# A minibinder against a DUF985 domain-containing protein

A phenylalanine stood out at this site. It sat in a helix of the target, flanked in sequence by two glutamates, and side chains from the binder's second and third helices converged on its ring. The target was a DUF985 domain-containing protein from leotiomyceta, and the binder was a 67-residue helical miniprotein.

Target sequence: MDIPIPSIKPIYHPSPTTSTPKSKSVQTTIQTLHLQPHPEGGYYAETDRPPLQIPNPHRKDQSDTNNNTDNTRSLSSTIYYYLTPDSPTCFFHLNRSRTIHSLHRGRARYVIIHADLATHDGPAPVTSFVVGPDLDKGERMQWVVEGGKYKACYLLPDYPSENGDGESEGLLITETVVPGFEFEDHEFLNPQTMESLLPEEQCRALSWMLKKDG

Starting binder: MTPASRRVYRAVEREAARIGKSPTAGNMNEADGWEVYFAVAKHPPPGSADRRFASRVLKAAVDLHRQ

The two are predicted to dock like this:
């Protein structure tokens, strides 16, 4: 943990009833990269999906019917992902595939619930770290989230300030998913699952990062 | 097609129709695929055959749009 869990709080608060104005830099980035809203929050566009197929690693332990379309996956898939002051939260979600992230600009905090490490009676471990360009402060410019973990992140100011309320031009990253993303590999964390993974106080501290509508 | 697969396919068609789209018309982009997938996937558990089938149908629909 880079900070205590109770300190994990949103920095930017877009209005739920009116559009938050976008800065010129944010508008230009969205338009130039042809980004669209992501159901996880923020904006995205898929930029690469190679035609090469590999055996589907997510099916080794299931004895389903003869479903030939489930036997392979694209080698990988790559997106731009953009978190902005008007859409500053990537809500807790899980991917079955491994995700490799590379920073282009900006700063955010990631929060990982290690659901794959939960025991019958023990809580899942939680970790957090800052992604950003300041290597001297231990910020990460490249990070990997293995499959089977719940991941969320929230936008931080481009430069730290005493009040923690500085400006942001957004977090722009590349994500490569290995093997390539399919809808069935994805799920949002729901409140019931969070309660089964975490102590009550951690659920209260982190529930603002749950996608509420579904 | 099995009865379960038929029920899932009809659910995909209904949710696509709700947003003015069809899984066979080549008019579903990836954002449409996400919206329909989450609507259909509300009840089946993660990793279920119903979710896999819905995902496969919607991948094909989005691929058709990209052509």
């Amino acid at each position: 943990m880079d900070i205590p869990i109770p300190s994990i709080k949103p920095i930017y608060h877009p209005s739920p009833t009116t559009s938050t104005p976008k800065s010129k830099s944010v508008q230009t980035t969205i338009q130039t990269l042809h980004l669209q809203p992501h159901p996880e929050g923020g904006y995205y566009a898929e930029t690469d999906r190679p035609p090469l197929q590999i055996p589907n690693p997510h099916r080794k332990d299931q004895s389903d019917t003869n479903n030939n379309t489930d036997n392979t996956r694209s080698l990988s898939s790559t997106i731009y992902y953009y978190l902005t002051p008007d859409s500053p939260t990537c809500f807790f979600h899980l991917n079955r595939s491994r995700t490799i992230h590379s920073l282009h600009r900006g700063r955010a905090r990631y929060v990982i619930i290690h659901a794959d490490l939960a025991t019958h009676d023990g809580p899942a471990p939680v970790t957090s770290f800052v992604v950003g360009p300041d290597l001297d402060k231990g910020e990460r410019m490249q990070w990997v989230v293995e499959g089977g973990k719940y991941k969320a992140c929230y936008l931080l100011p481009d430069y730290p300030s005493e009040n923690g309320d500085g400006e942001s031009e957004g977090l722009l990253i590349t994500e490569t998913v290995v093997p390539g993303f399919e809808f069935e590999d994805h799920e949002f964390l729901n409140p019931q699952t969070m309660e089964s993974l975490l102590p009550e106080e951690q659920c209260r501290a982190l529930s603002w990062m749950l996608k509420k509508d579904g | 097609m099995t009865p379960a697969s038929r029920r899932v396919y009809r659910a995909v068609e209904r949710e696509a129709a709700r947003i003015g789209k069809s899984p066979t018309a080549g008019n579903m982009n990836e954002a449409d695929g996400w919206e329909v997938y989450f609507a259909v996937a509300k009840h089946p558990p993660p990793g279920s055959a119903d979710r896999r089938f819905a995902s496969r149908v919607l991948k094909a629909a989005v691929d058709l749009h990209r052509q």

All structures and outcomes here were computed rather than measured, with each effect judged by comparing predicted interfaces.

At the start, binder Trp34, Tyr37 and Leu58 surrounded that ring, Phe183. Helix 2 also covered the target's His38, Pro39, Tyr44, Phe181, His186 and Phe188, while helix 3 ran past its Glu182 and Glu184.

## Helix 3 and the flanking glutamates

The first design carried R52Y and was predicted to bind far worse than the start. Binder Arg52 had formed salt bridges with the target's Asp64 and Asp70, hydrogen-bonded to Gln62 and rested against Glu184. With tyrosine, the binder could not be placed reliably. A neutral ring presumably made a poor substitute for a flexible cation among those acids.

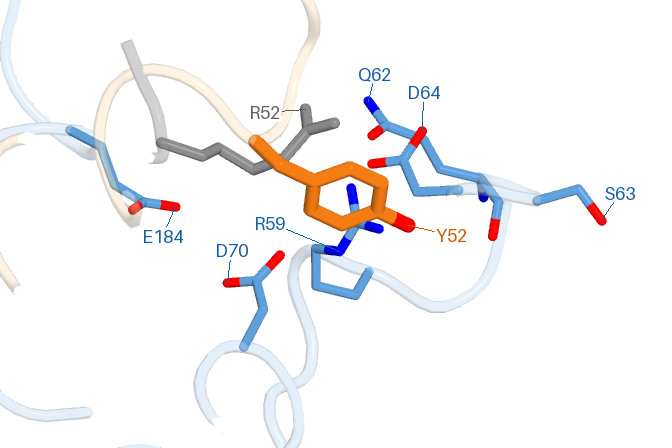
R52Y laid onto the earlier pose near target Gln62, Asp64, Asp70 and Glu184, with the old side chain gray, the new one orange and target residues blue. The close-ups each come from a single predicted structure, whose polar contacts are dashed; the description keeps to bonds found in a majority of the models.

K59R gave a better predicted binder and became the best design so far. Binder Lys59 had simply leaned on target Glu182. Arginine added a salt bridge to it and a hydrogen bond to the backbone of Phe181, despite lying against the target's positive Arg49. Binder Ser55 also gained hydrogen bonds to Glu184 and the Phe183 backbone. Since the charge was unchanged, the benefit probably came from the reach and extra donors of the guanidinium group.

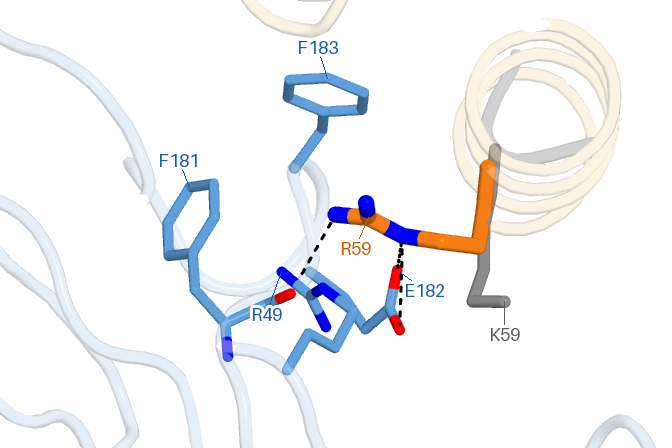
K59R with target Arg49, Phe181, Glu182 and Phe183.

With R59Q, the design was predicted to bind worse. Glutamine still touched target Glu182, but the salt bridge and the bond to the Phe181 backbone disappeared, as did one from binder Ser55 to Glu184. A shorter, neutral amide apparently could not do both of arginine's jobs.

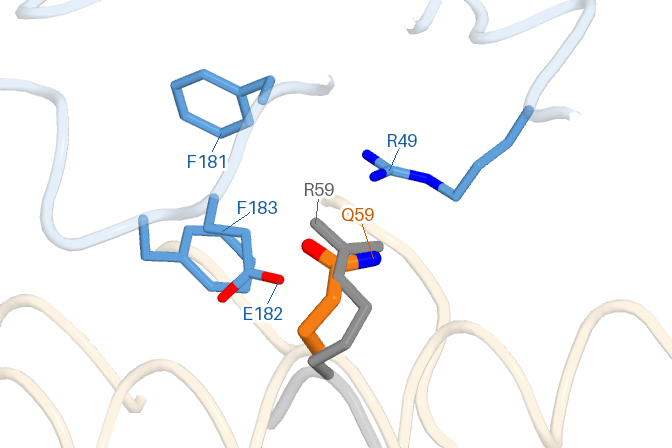
R59Q beside target Arg49, Phe181 and Glu182.

R59V made a far poorer predicted binder. Valine lay against target Glu182 and Phe183, yet offered nothing to the carboxylate or the backbone that arginine had engaged. Its branching close to the main chain, generally unfavorable in a helix, may have added to the cost.

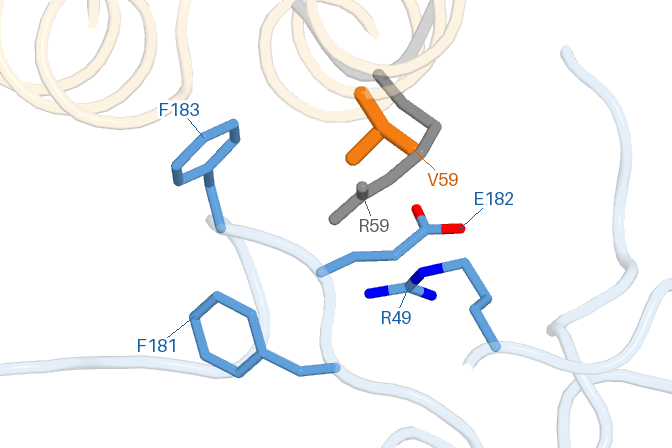
R59V near target Phe181, Glu182 and Phe183.

The next design paired L58V with R59V and was predicted to bind much worse than the best design so far. Both valines reached target Phe183, but arginine's polar contacts were gone, along with two hydrogen bonds from binder Ser55. Because R59V alone had already been very costly, the share belonging to L58V remained unclear.

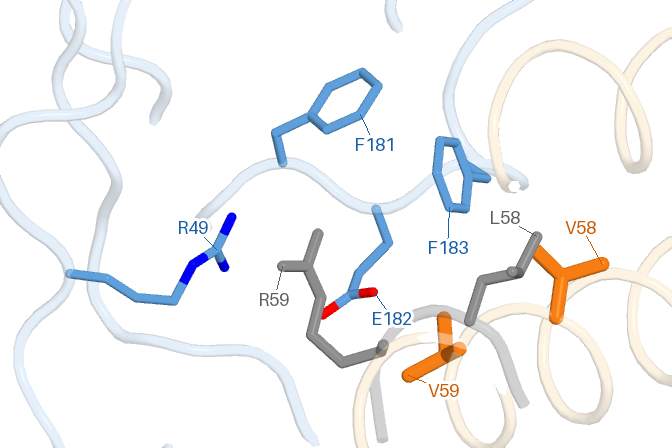
L58V and R59V with target Arg49, Phe181, Glu182 and Phe183.

## Helix 2 and the aromatic patch

G33A and W34F together left predicted binding about the same, and the pair was not kept. Binder Gly33 had only grazed target Phe183, whereas alanine pressed against it, and Phe34 retained tryptophan's packing partners. Binder Asn29 gained a hydrogen bond to target Gln36, but contacts from binder Phe38 to Pro39, Pro46 to Glu187 and Ser55 to the Phe183 backbone were lost. These gains and losses may have balanced.

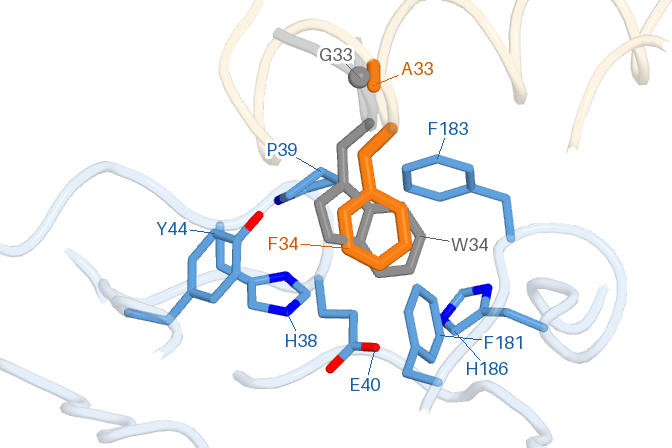
G33A and W34F among target His38, Pro39, Phe181, Phe183 and His186.

The Y37K design was predicted to bind far worse. Binder Tyr37 had lain across target Phe183 and Glu184, and with lysine no dependable arrangement of the complex emerged. A positive charge might seem suited to the neighboring glutamate, but the broad surface of the ring probably mattered more.

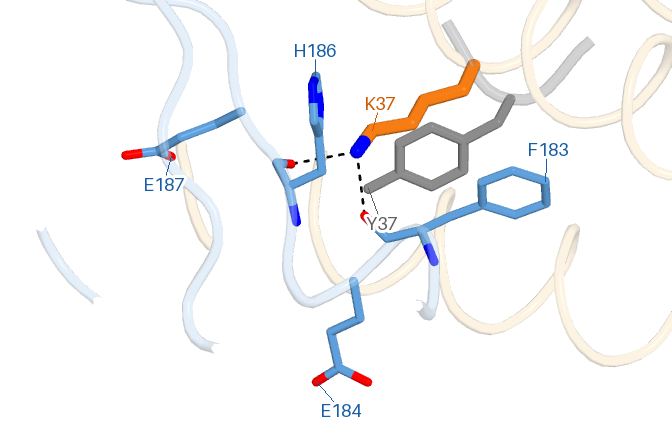
Y37K with target Phe183, Glu184, His186 and Glu187.

W34F on its own produced a far better predicted binder and was carried forward with K59R. Phenylalanine met the same target residues as tryptophan: His38, Pro39, Phe181, Phe183 and His186. The new contacts lay nearby, where binder Asn29 hydrogen-bonded to target Gln36 and binder Glu30 formed a salt bridge with target Arg49. The smaller ring may have let the start of helix 2 settle more favorably. Comparison with the earlier pair also implied that G33A had cancelled this benefit.

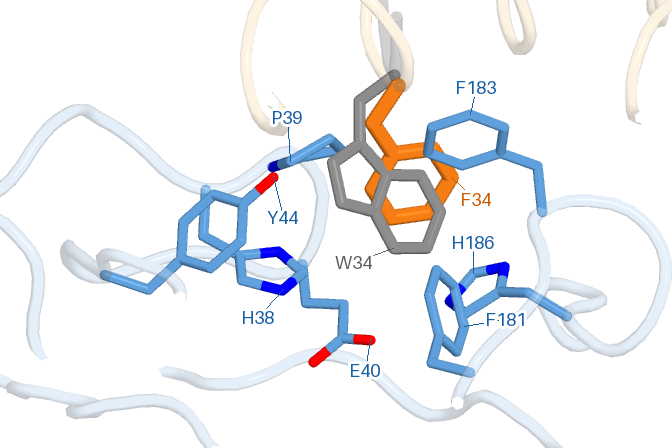
W34F among target His38, Pro39, Tyr44, Phe181, Phe183 and His186.

## Helix 3 along Glu182 and Phe183

R59E was predicted to bind worse than the new best design so far. It set a negative charge beside target Glu182 and gave up the salt bridge and the Phe181 backbone bond. Glutamate did keep the packing against Glu182 and Phe183, and it found a hydrogen bond to the Phe183 backbone. That may explain why reversing the charge was less damaging than valine had been.

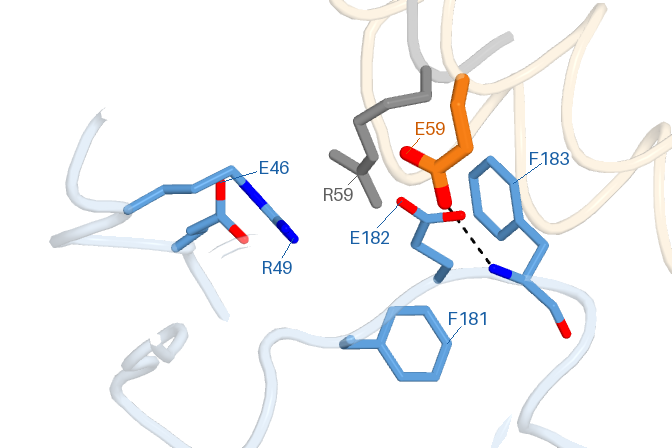
R59E with target Glu46, Arg49, Phe181, Glu182 and Phe183.

Combining R51F and L58I gave a much poorer predicted binder. Binder Arg51 had only brushed target Glu184, and phenylalanine there made no consistent contact. Ile58 sat against target Phe183, as leucine had. The contacts did not explain so large a loss, and neither swap could be blamed individually.

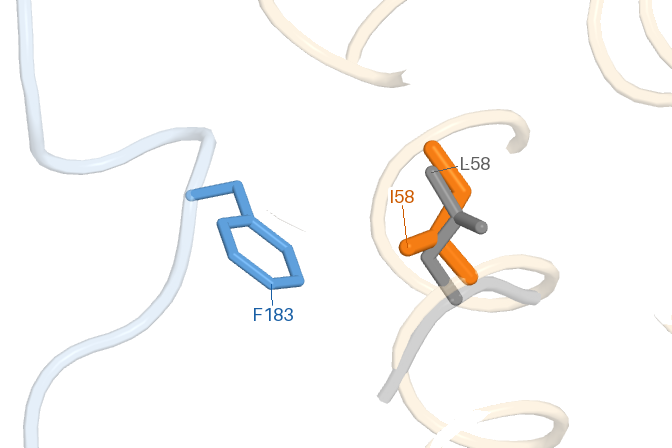
L58I beside target Phe183.

## The rim around Phe183

The swap E30Q yielded a poorer predicted binder. Binder Glu30, early in helix 2, had bridged to target Arg49 while lying close to the negative Glu46. Glutamine removed that like-charge pairing and rested on target Tyr44 and Phe183, but it lost the salt bridge. The attraction to Arg49 seemed to outweigh the repulsion from Glu46.

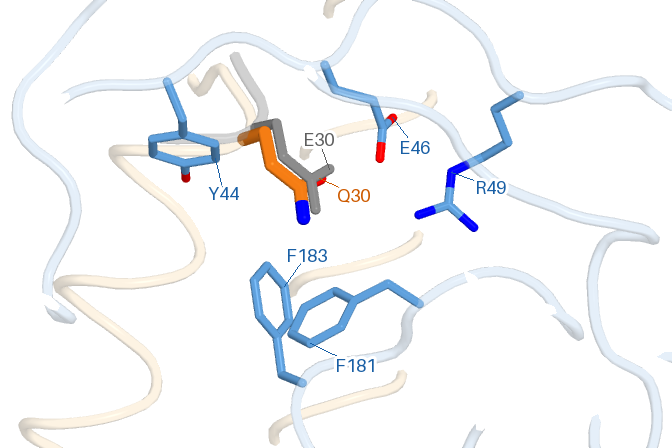
E30Q with target Tyr44, Glu46, Arg49 and Phe183.

With G33E, predicted binding was far worse. Glycine had left helix 2 just skimming target Phe183, and the glutamate design had no trustworthy placement on the target. Taken with the apparent cost of alanine, this suggested that there was little room for a side chain so near the ring, particularly a charged one.

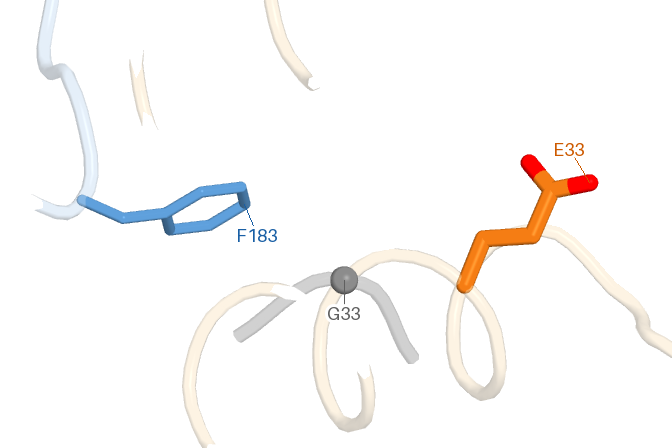
G33E laid onto the earlier pose beside target Phe183.

The R59L design was predicted to bind much worse. Binder Arg59 had tied together target Glu182 and the Phe181 backbone, which leucine had no polar group to do, and the modelled complex was too uncertain for new contacts to be read. Leucine generally suits helices, so its poor showing alongside valine pointed to missing polar contacts more than to helix strain.

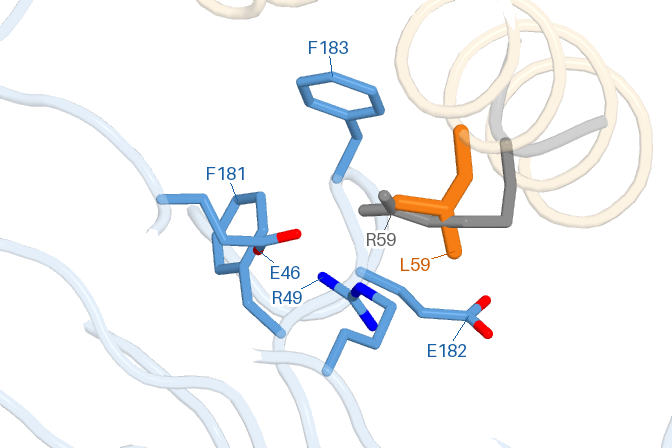
R59L near target Arg49, Phe181, Glu182 and Phe183.

Y37L resulted in a far poorer predicted binder. Tyrosine's ring had rested on target Phe183, and with leucine the binder found no convincing position. Since neither a charged nor an aliphatic replacement had served, binder position 37 probably depended on tyrosine's size or aromatic shape. No other ring was tried there.

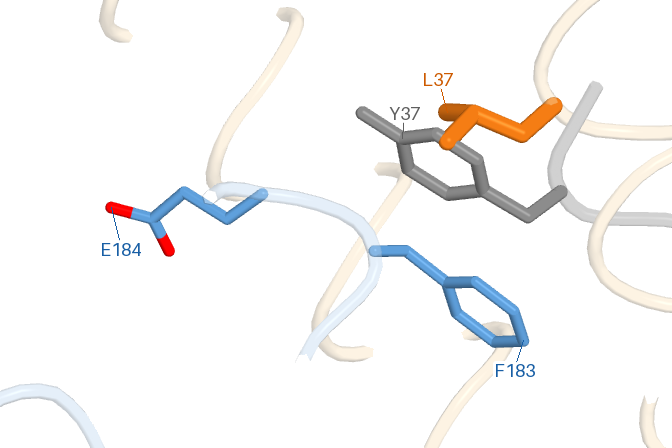
Y37L with target Phe183 and Glu184.

## Helix 2 and the Pro39 loop

E30K was predicted to bind far worse. Lysine could not keep the salt bridge to target Arg49, and instead hydrogen-bonded to His38 and lay against Pro39, Tyr44 and Phe181. The binder shifted, its Asn29 losing the bond to target Gln36 and its Ala31 coming away from Gln36 and Tyr44. The decline from glutamate through glutamine to lysine fitted a preference for negative charge here.

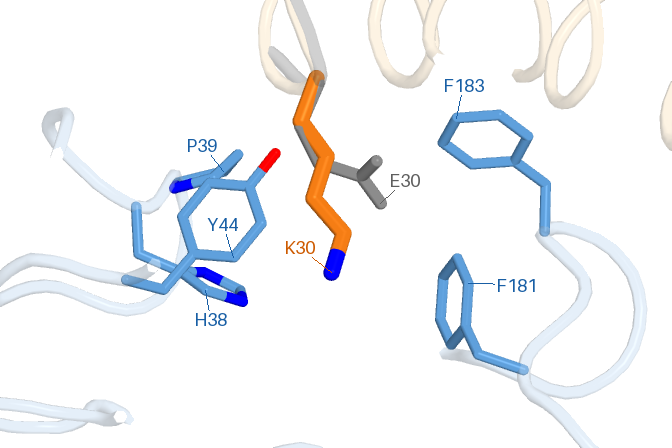
E30K, with the old binder laid onto the new pose, near target His38, Pro39, Tyr44 and Phe181.

The F34M design was predicted to bind about equally well, so binder Phe34 stayed. Methionine kept contact with target Pro39, Phe181 and Phe183, lost His38 and His186, and picked up Tyr44. A flexible hydrophobic chain could apparently fill this space as well as a single ring, suggesting that fit counted for more than aromaticity.

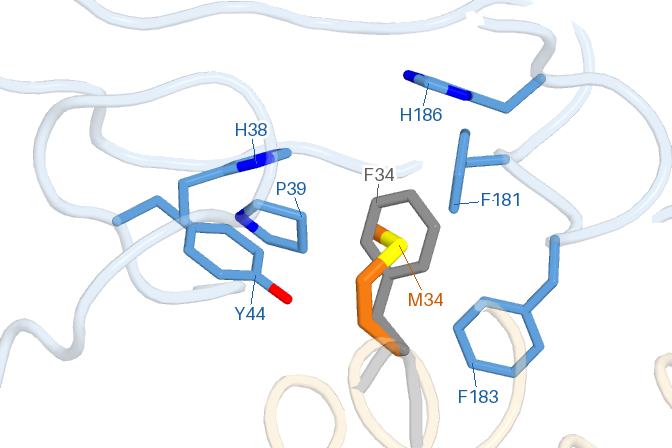
F34M among target His38, Pro39, Tyr44, Phe181, Phe183 and His186.

S5E together with F38L made a far better predicted binder, and both swaps were kept. Binder Phe38 had by then been touching only target Phe188, whereas leucine reached both Phe188 and Pro39. Position 5, in helix 1, had no lasting contact with the target as serine or as glutamate. A closer fit by leucine was plausible, but so was an indirect effect of Glu5, and no design separated them.

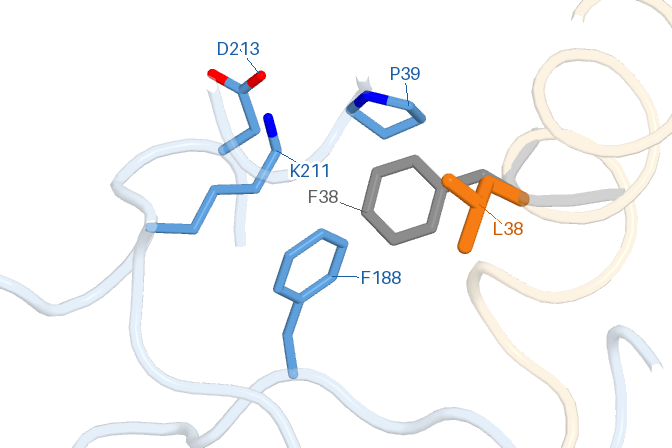
F38L with target Pro39, Phe188, Lys211 and Asp213.

## The whole interface

The best design overall carried S5E, W34F, F38L and K59R. It was predicted to bind far better than the start, and its interface was modelled with confidence.

Final binder: MTPAERRVYRAVEREAARIGKSPTAGNMNEADGFEVYLAVAKHPPPGSADRRFASRVLRAAVDLHRQ

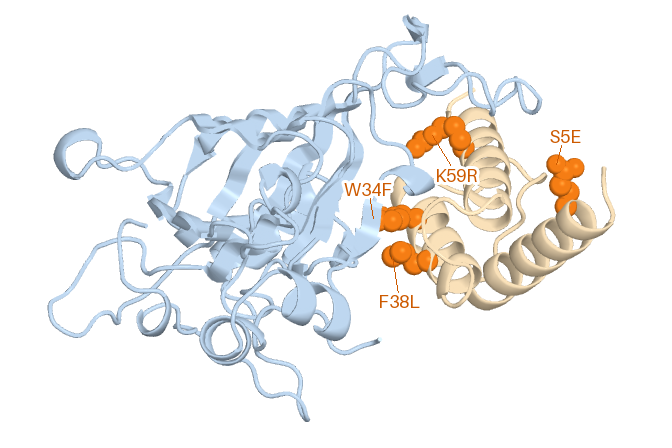
The final complex, with the target pale blue, the binder pale orange and the side chains that differ from the start as orange spheres.

The predictions favored a binder that enclosed target Phe183, with tyrosine at position 37, glycine at 33 and a medium-sized hydrophobic residue, phenylalanine or methionine, at 34. Binder Leu58 completed the enclosure, though it was never varied alone. Leucine at 38, spanning target Pro39 and Phe188, was favored in the company of binder Glu5.

Around that core, they favored arginine at binder position 59 for target Glu182 and the Phe181 backbone, glutamate at 30 for target Arg49, and arginine at 52 beside target Glu184. Binder Asn29, Ser55 and Arg66, none of them varied, added polar links to target Gln36, Glu184 and Glu46, respectively. The choices to avoid in the binder, on these predictions, were aliphatic residues at 59, lysine or leucine at 37, tyrosine at 52, loss or reversal of the charge at 30, a side chain at 33 and the bulk of tryptophan at 34.